# Fitting a minibinder to a Paenibacillus helix-turn-helix protein

A surface that mixes small nonpolar patches with polar and charged side chains sets a binder two tasks at once. It has to cover the exposed carbon, and it has to offer new partners to the polar groups that it strips of water. The site considered here, on a helix-turn-helix protein from Paenibacillus, posed this problem, with valine and proline lying among serines, glutamine, threonine, glutamate, lysines and arginine.

The target sequence: MSFGEYIRSLRTGKGFSQVEVAEMANVTTPYLSKIEKDRVPPPSEDVLIRLALALSEDTHRMIVRAGKIPSDFQDVILQDEEAFKYLKKKCRAKITANGG

The starting design, a minibinder of 94 residues: SSYLDNLSEEERKKAYKFLNELTDIYNEFVDLVDPENKTEEDKEIEAIFEELMAYFSPPEIKAKNFEEALNEFKDLMQEVVDKYEKLKKRKEQQ

All structures and binding effects described here were computed, and none was measured. Each mutant carried one substitution and was compared with the parent, meaning the best design up to that point.

In the starting model, the binder's first helix ran from the target's Val19 and Glu23, past Gln18 and Ser33, to Lys37 and Arg39. Its second helix lay against the target's Thr29, Pro30 and Lys34.

## Along the two facing helices

Arginine in place of the binder's Asn27 was predicted to make the design a weaker binder than the parent. Asn27, on the first helix, had hydrogen-bonded to the target's Gln18 and Ser33 while resting against Lys37. With arginine, the complex could not be modelled with confidence, so the new contacts were unknown. A long, positive side chain probably suited neither the space that a short amide had filled nor the target lysine beside it.

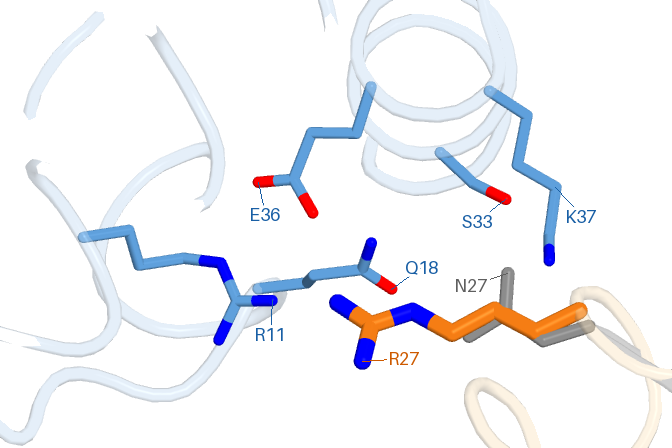
Arginine (orange) in place of the binder's Asn27 (gray), laid onto the parent's pose, with the target's Arg11, Gln18, Ser33, Glu36 and Lys37 in blue. Throughout, dashed lines are the polar contacts of just the one model drawn; a bond that most other predictions lack is treated as absent in the text.

The mutant with tryptophan in place of Glu50 showed reduced binding in the calculations. From the binder's second helix, the glutamate had leaned on the target's Pro30 and formed a salt bridge with Lys34. No reliable arrangement emerged for the mutant. An indole ring can stack on proline, but it cannot supply a negative charge, and the missing ion pair or the added bulk may have been responsible.

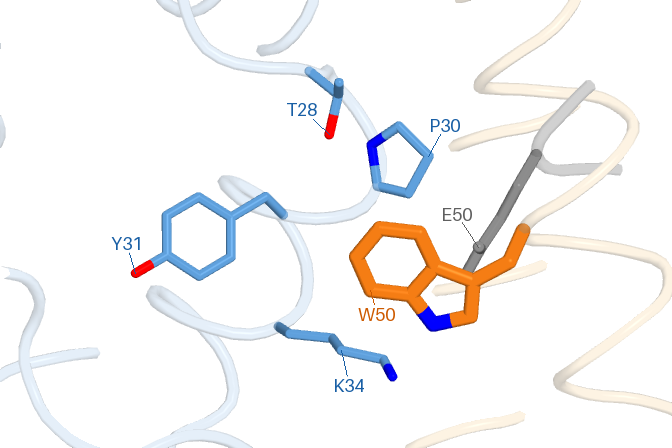
Tryptophan in place of the binder's Glu50, near the target's Thr28, Pro30, Tyr31 and Lys34.

For isoleucine in place of Asn20, the prediction was that binding went down. This asparagine on the binder's first helix had made a hydrogen bond to Ser17, in a loop of the target. Isoleucine has no polar group to offer a serine hydroxyl, which suggested a cause, although the mutant's placement was too uncertain to confirm it.

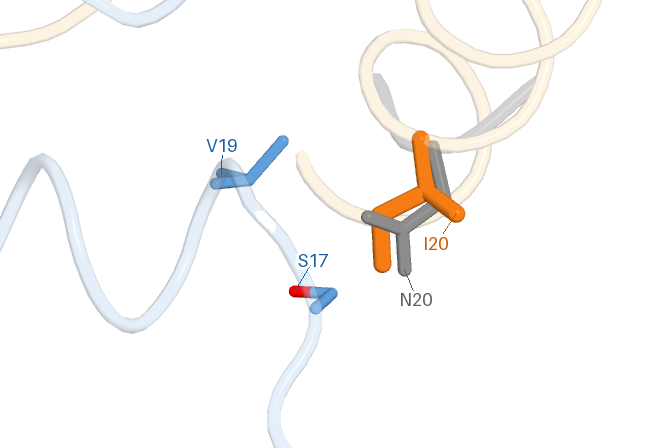
Isoleucine in place of the binder's Asn20, beside the target's Ser17 and Val19.

Taken on its own, tyrosine in place of Leu19 appeared to disfavor binding in the model. The leucine, also on the binder's first helix, had made a nonpolar contact with the target's Val19, and the mutant found no convincing position on the target. A rigid ring tipped with a hydroxyl was presumably a poorer match for valine than an aliphatic side chain had been.

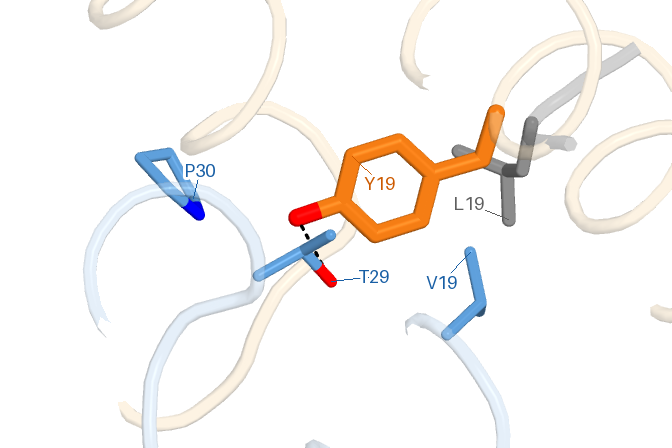
Tyrosine in place of the binder's Leu19, with the target's Val19, Thr29 and Pro30.

With glutamate in place of Asp31, the design was expected to bind less well. The aspartate, near the end of the binder's first helix, had formed a salt bridge with the target's Lys37. The substitution kept the charge and added only a methylene group, yet the modelled complex became unreliable. Reach and flexibility therefore seemed to matter here as well as charge.

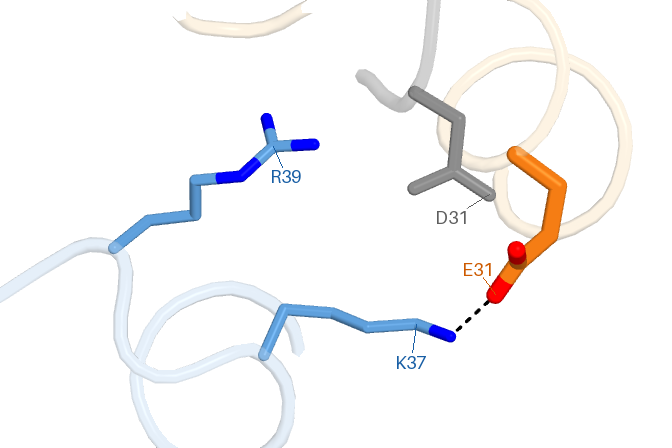
Glutamate in place of the binder's Asp31, near the target's Lys37 and Arg39.

The next mutant had glutamine in place of Asn27, and its predicted binding was diminished. Glutamine carries the same amide that the binder's asparagine had presented to the target's Gln18 and Ser33, but no trustworthy structure showed it doing the same job. Hydrogen bonds depend on distance and direction, and the extra carbon may have carried the amide past its partners.

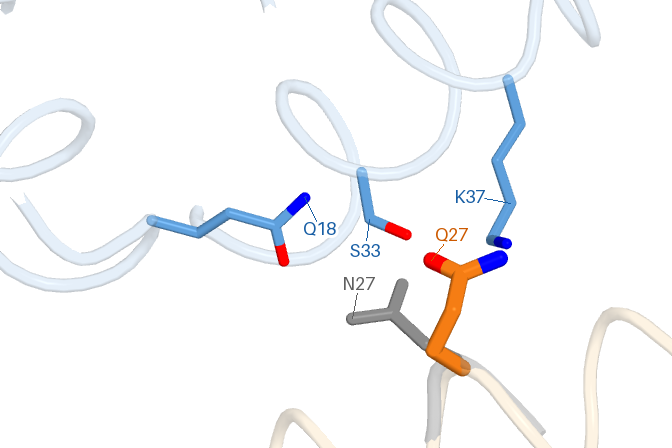
Glutamine in place of the binder's Asn27, laid onto the parent's pose, with the target's Gln18, Ser33 and Lys37.

## The flanks of the interface

Glutamine in place of Tyr16 was predicted to leave the binder less potent than the parent. Early in the first helix, the tyrosine had lain against the target's Val19 and Glu20 and hydrogen-bonded to Glu23. How the mutant would sit remained unresolved. Glutamine can also donate a hydrogen bond, so the likely losses were the broad face of the ring and the reach that it gave the hydroxyl.

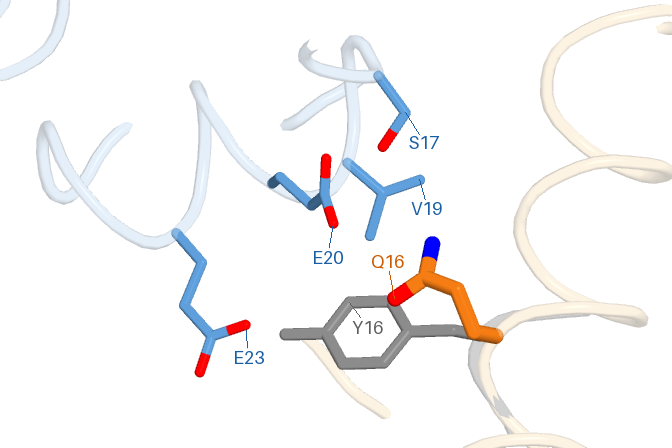
Glutamine in place of the binder's Tyr16, laid onto the parent's pose, with the target's Ser17, Val19, Glu20 and Glu23.

The mutant with aspartate in place of Leu19 showed reduced computed binding. It put a carboxylate where the binder's leucine had covered the target's Val19, and it yielded no dependable complex. Removing water from a charge is costly when a valine is all that replaces it. Together with the tyrosine result, this suggested that the position called for a nonpolar side chain of moderate size.

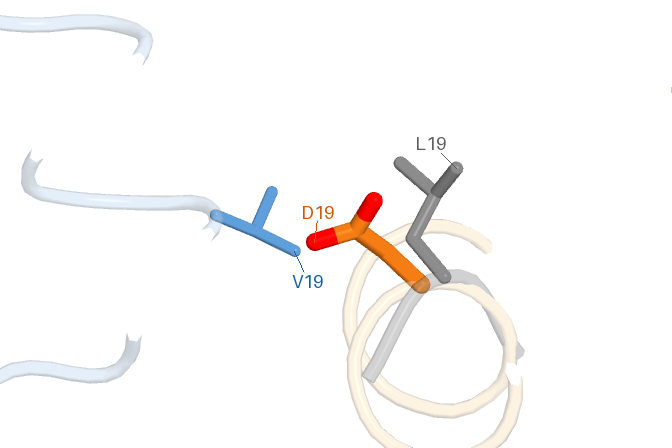
Aspartate in place of the binder's Leu19, laid onto the parent's pose, beside the target's Val19.

For serine in place of Met53, predicted binding was down. The methionine had reached from the binder's second helix to lie over the target's Thr29 and Pro30. The mutant could not be placed with any assurance, but serine was probably too short and too polar to cover that patch.

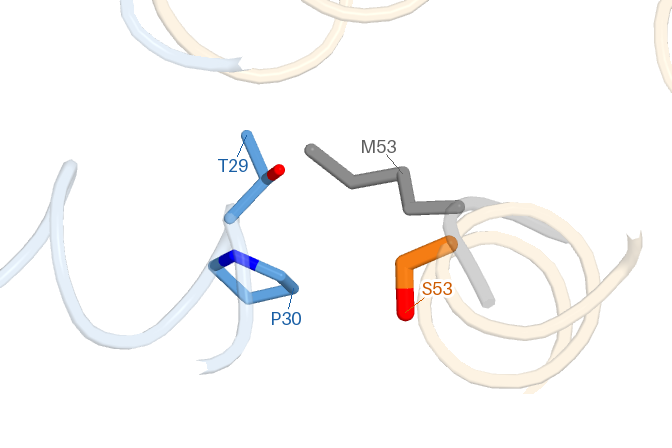
Serine in place of the binder's Met53, laid onto the parent's pose, with the target's Thr29 and Pro30.

Taken alone, leucine in place of Val30 appeared to favor binding strongly in the model. Late in the binder's first helix, the valine had rested against the target's Lys37 and Arg39, with a backbone hydrogen bond to Arg39. Leucine kept that bond and settled against the target's Ser33 instead. Its greater reach may have fitted the surface better, and leucine also suits a helix better than the β-branched valine does. This mutant became the parent.

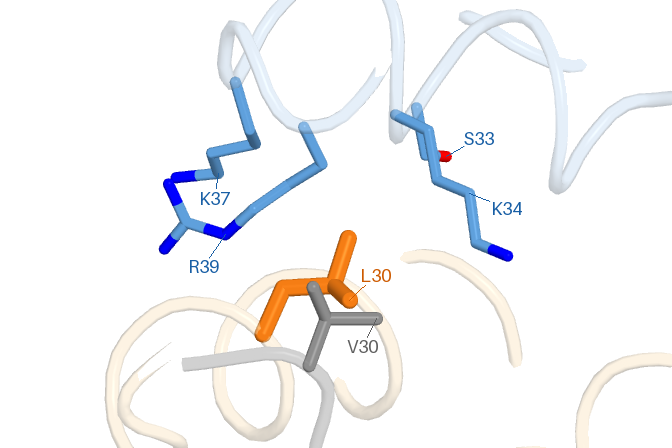
Leucine in place of the binder's Val30, among the target's Ser33, Lys34, Lys37 and Arg39.

## The first helix and the loop before it

With glycine in place of Asn20, the design was expected to bind far worse than its new parent. The hydrogen bond to the target's Ser17 disappeared, leaving only a glancing contact with the target's Val19. Glycine also tends to loosen a helix, so the binder may have paid both for a lost partner and for a less stable backbone.

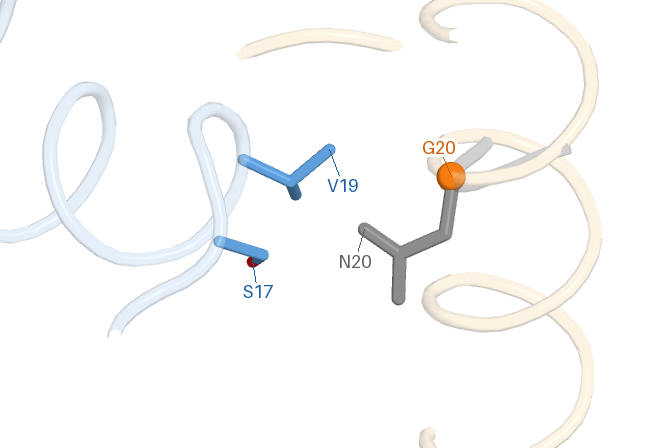
Glycine in place of the binder's Asn20, with the target's Ser17 and Val19.

Another mutant had phenylalanine in place of Leu4, and its predicted binding was essentially preserved. From the binder's N-terminal loop, the leucine had only grazed the target's Glu23, and the ring brushed the target's Val19 and Glu23 just as lightly. Neither side chain seemed engaged enough to matter, and Leu4 stayed.

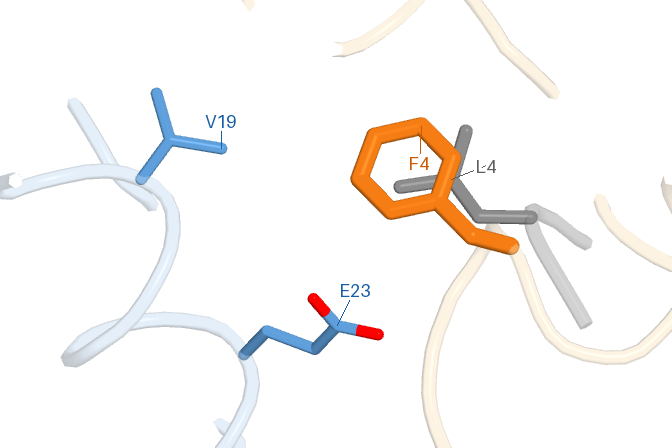
Phenylalanine in place of the binder's Leu4, near the target's Val19 and Glu23.

Histidine in place of Asn27 was predicted to render the binder far less potent. In this parent, the asparagine hydrogen-bonded to the target's Gln18 and lay against Lys37. Histidine can both donate and accept hydrogen bonds, but it gave no credible model of the complex. Its ring was perhaps too bulky to present those groups where the amide had.

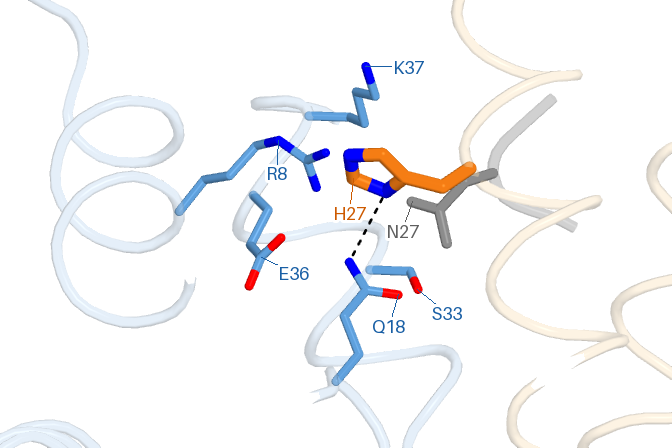
Histidine in place of the binder's Asn27, with the target's Arg8, Gln18, Ser33, Glu36 and Lys37.

The mutant with glutamate in place of Asn27 showed sharply reduced binding in the calculations. An acid might seem a natural partner for the target's Lys37, yet no well-defined complex replaced the one in which asparagine had met that lysine and Gln18. Glutamate shares the extra length of glutamine and lacks its hydrogen-bond donor, and either feature could have counted against it.

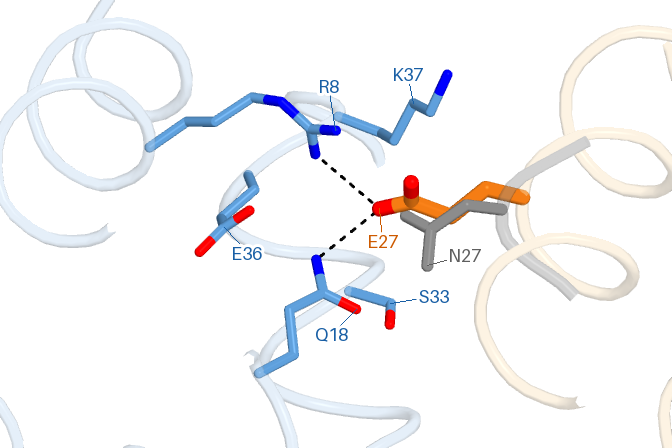
Glutamate in place of the binder's Asn27, among the target's Arg8, Gln18, Ser33, Glu36 and Lys37.

For threonine in place of Asn20, computed binding went down. Despite its hydroxyl, threonine did not take over the hydrogen bond to the target's Ser17 and merely skimmed Val19. Isoleucine, glycine and threonine had thus all fallen short at this binder position, which pointed to a need for a polar group able to reach the serine.

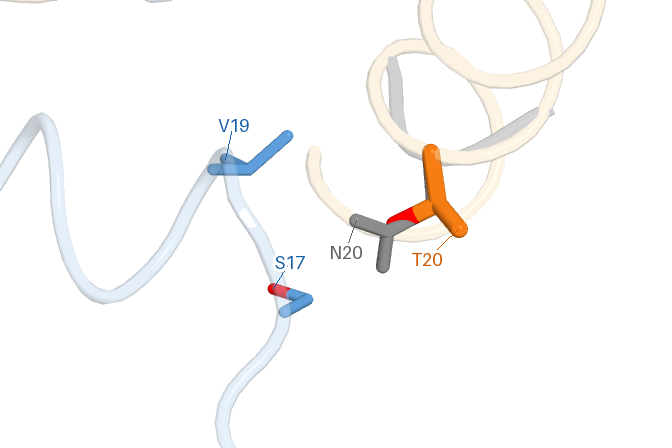
Threonine in place of the binder's Asn20, beside the target's Ser17 and Val19.

By itself, leucine in place of Thr23 appeared to disfavor binding heavily in the model. The threonine had nestled between the binder's first helix and the target's Gln18 and Thr29, whereas the mutant's position was left in doubt. A larger, wholly nonpolar side chain may have crowded these polar neighbors and held the two proteins apart.

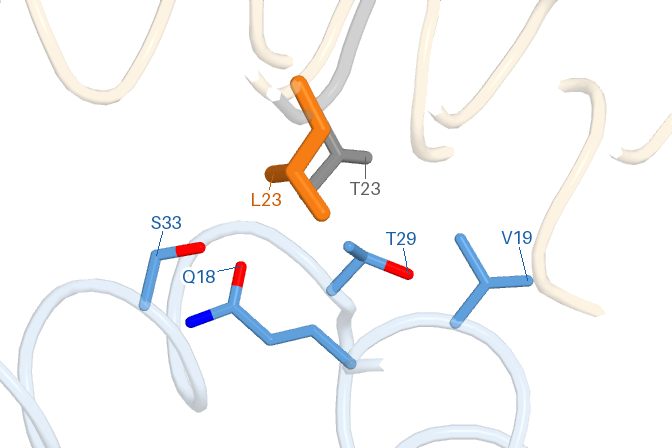
Leucine in place of the binder's Thr23, with the target's Gln18, Val19, Thr29 and Ser33.

## The periphery and the polar center

With lysine in place of Asn6, the design was expected to bind better. Neither residue, in the binder's N-terminal loop, kept up any contact with the target, and elsewhere the binder's Pro58 ceased to rest on the target's Glu23. The contacts did not explain the gain. Lys6 was carried forward with Leu30 in the new parent.

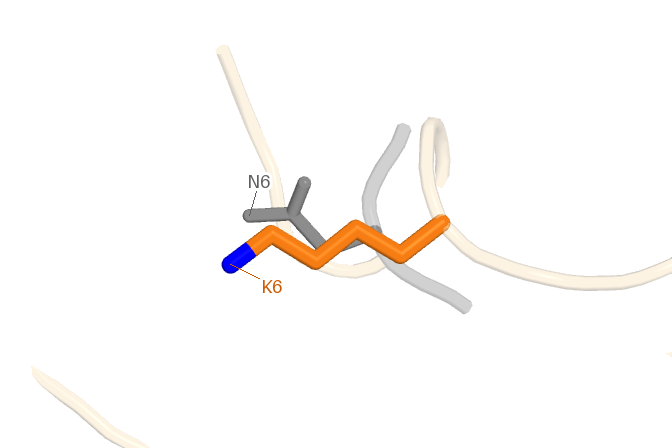
Lysine in place of the binder's Asn6, with no target residue close enough to be drawn.

The next mutant had aspartate in place of Asn27, and its predicted binding was greatly diminished. The asparagine had hydrogen-bonded to the target's Gln18 and leaned on Lys37, whereas aspartate formed salt bridges with the target's Arg8 and Lys37. Other packing shifted too: the binder's Leu4 met the target's Glu23, and the target's Lys37 gained packing from the binder's Leu30 while losing it from Asp31.

Aspartate is almost the same size as asparagine, so bulk was an unlikely cause. The new ion pairs may not have repaid the loss of the hydrogen bond and the cost of partly burying a charge. Across all the substitutions at this position, the simplest inference was that both the short length and the neutral amide mattered.

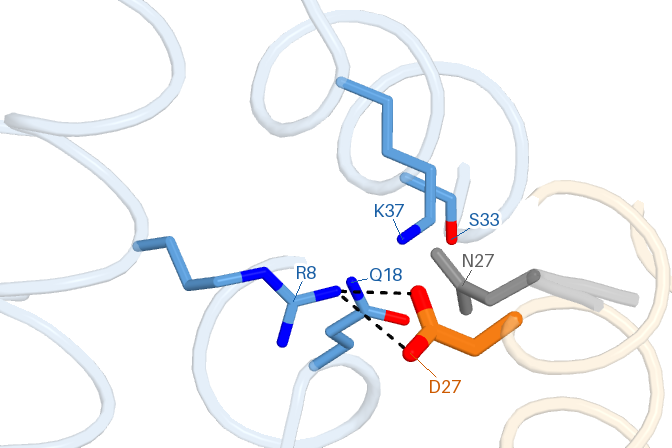
Aspartate in place of the binder's Asn27, with the target's Arg8, Gln18, Ser33 and Lys37.

Arginine in place of Leu76 was predicted to make the binder more potent than the parent. The position lay on the binder's third helix, where neither side chain had a lasting contact with the target. At the interface, however, the binder's Asn27 regained the hydrogen bond to the target's Ser33 seen in the starting design. A small adjustment of the helices could have linked the two changes, though the contacts did not establish a mechanism. The substitution was kept.

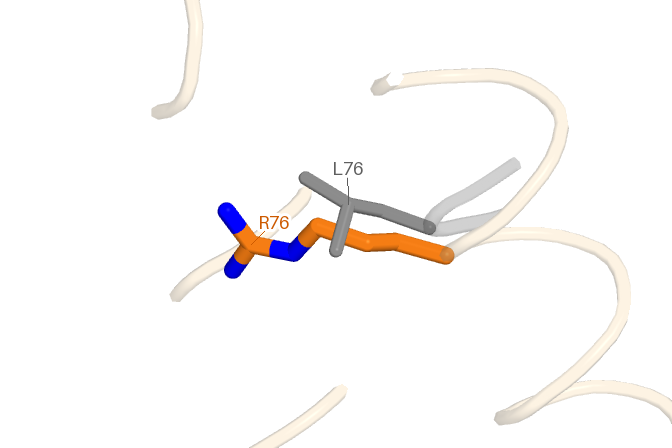
Arginine in place of the binder's Leu76, with no target residue near enough to be shown.

## What this target wants from a binder

The best design overall combined lysine in place of Asn6, leucine in place of Val30 and arginine in place of Leu76. Its predicted binding was far better than that of the starting design, and its interface was modelled with confidence.

Its sequence: SSYLDKLSEEERKKAYKFLNELTDIYNEFLDLVDPENKTEEDKEIEAIFEELMAYFSPPEIKAKNFEEALNEFKDRMQEVVDKYEKLKKRKEQQ

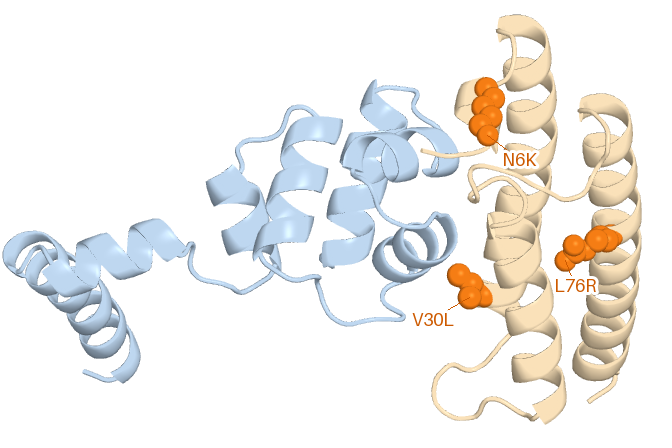
The whole final complex, with the target in pale blue, the binder in pale orange and the side chains that differ from the start as orange spheres.

The predictions favored short, neutral polar side chains along the middle of the binder's first helix. Asn20 met the target's Ser17, Thr23 fitted against its Gln18 and Thr29, and Asn27 hydrogen-bonded to its Gln18 and Ser33.

Around that center, they favored nonpolar and aromatic cover. The binder's Leu19 and Tyr16 shared the target's Val19, with the tyrosine also bonding to Glu23, and the binder's Met53 lay over the target's Thr29 and Pro30. Leucine was much preferred to valine at binder position 30, where it finally rested on the target's Ser33 and Lys34. Acids belonged at binder positions 31 and 50, with aspartate facing the target's Lys37 and glutamate facing its Lys34. The binder's Tyr26, Pro35 and Glu46 also made contacts but were never varied, while Lys6 and Arg76 improved predicted binding from outside the interface for reasons that remained uncertain.

The predictions argued against adding length, bulk or charge at binder position 27, giving up the amide at 20, or putting a larger nonpolar residue at 23. They also disfavored a ring or a charge at 19, smaller polar residues at 16 and 53, a longer acid at 31 and a bulky aromatic at 50. On this surface, they preferred a neutral amide of the proper reach in the polar center even to new salt bridges.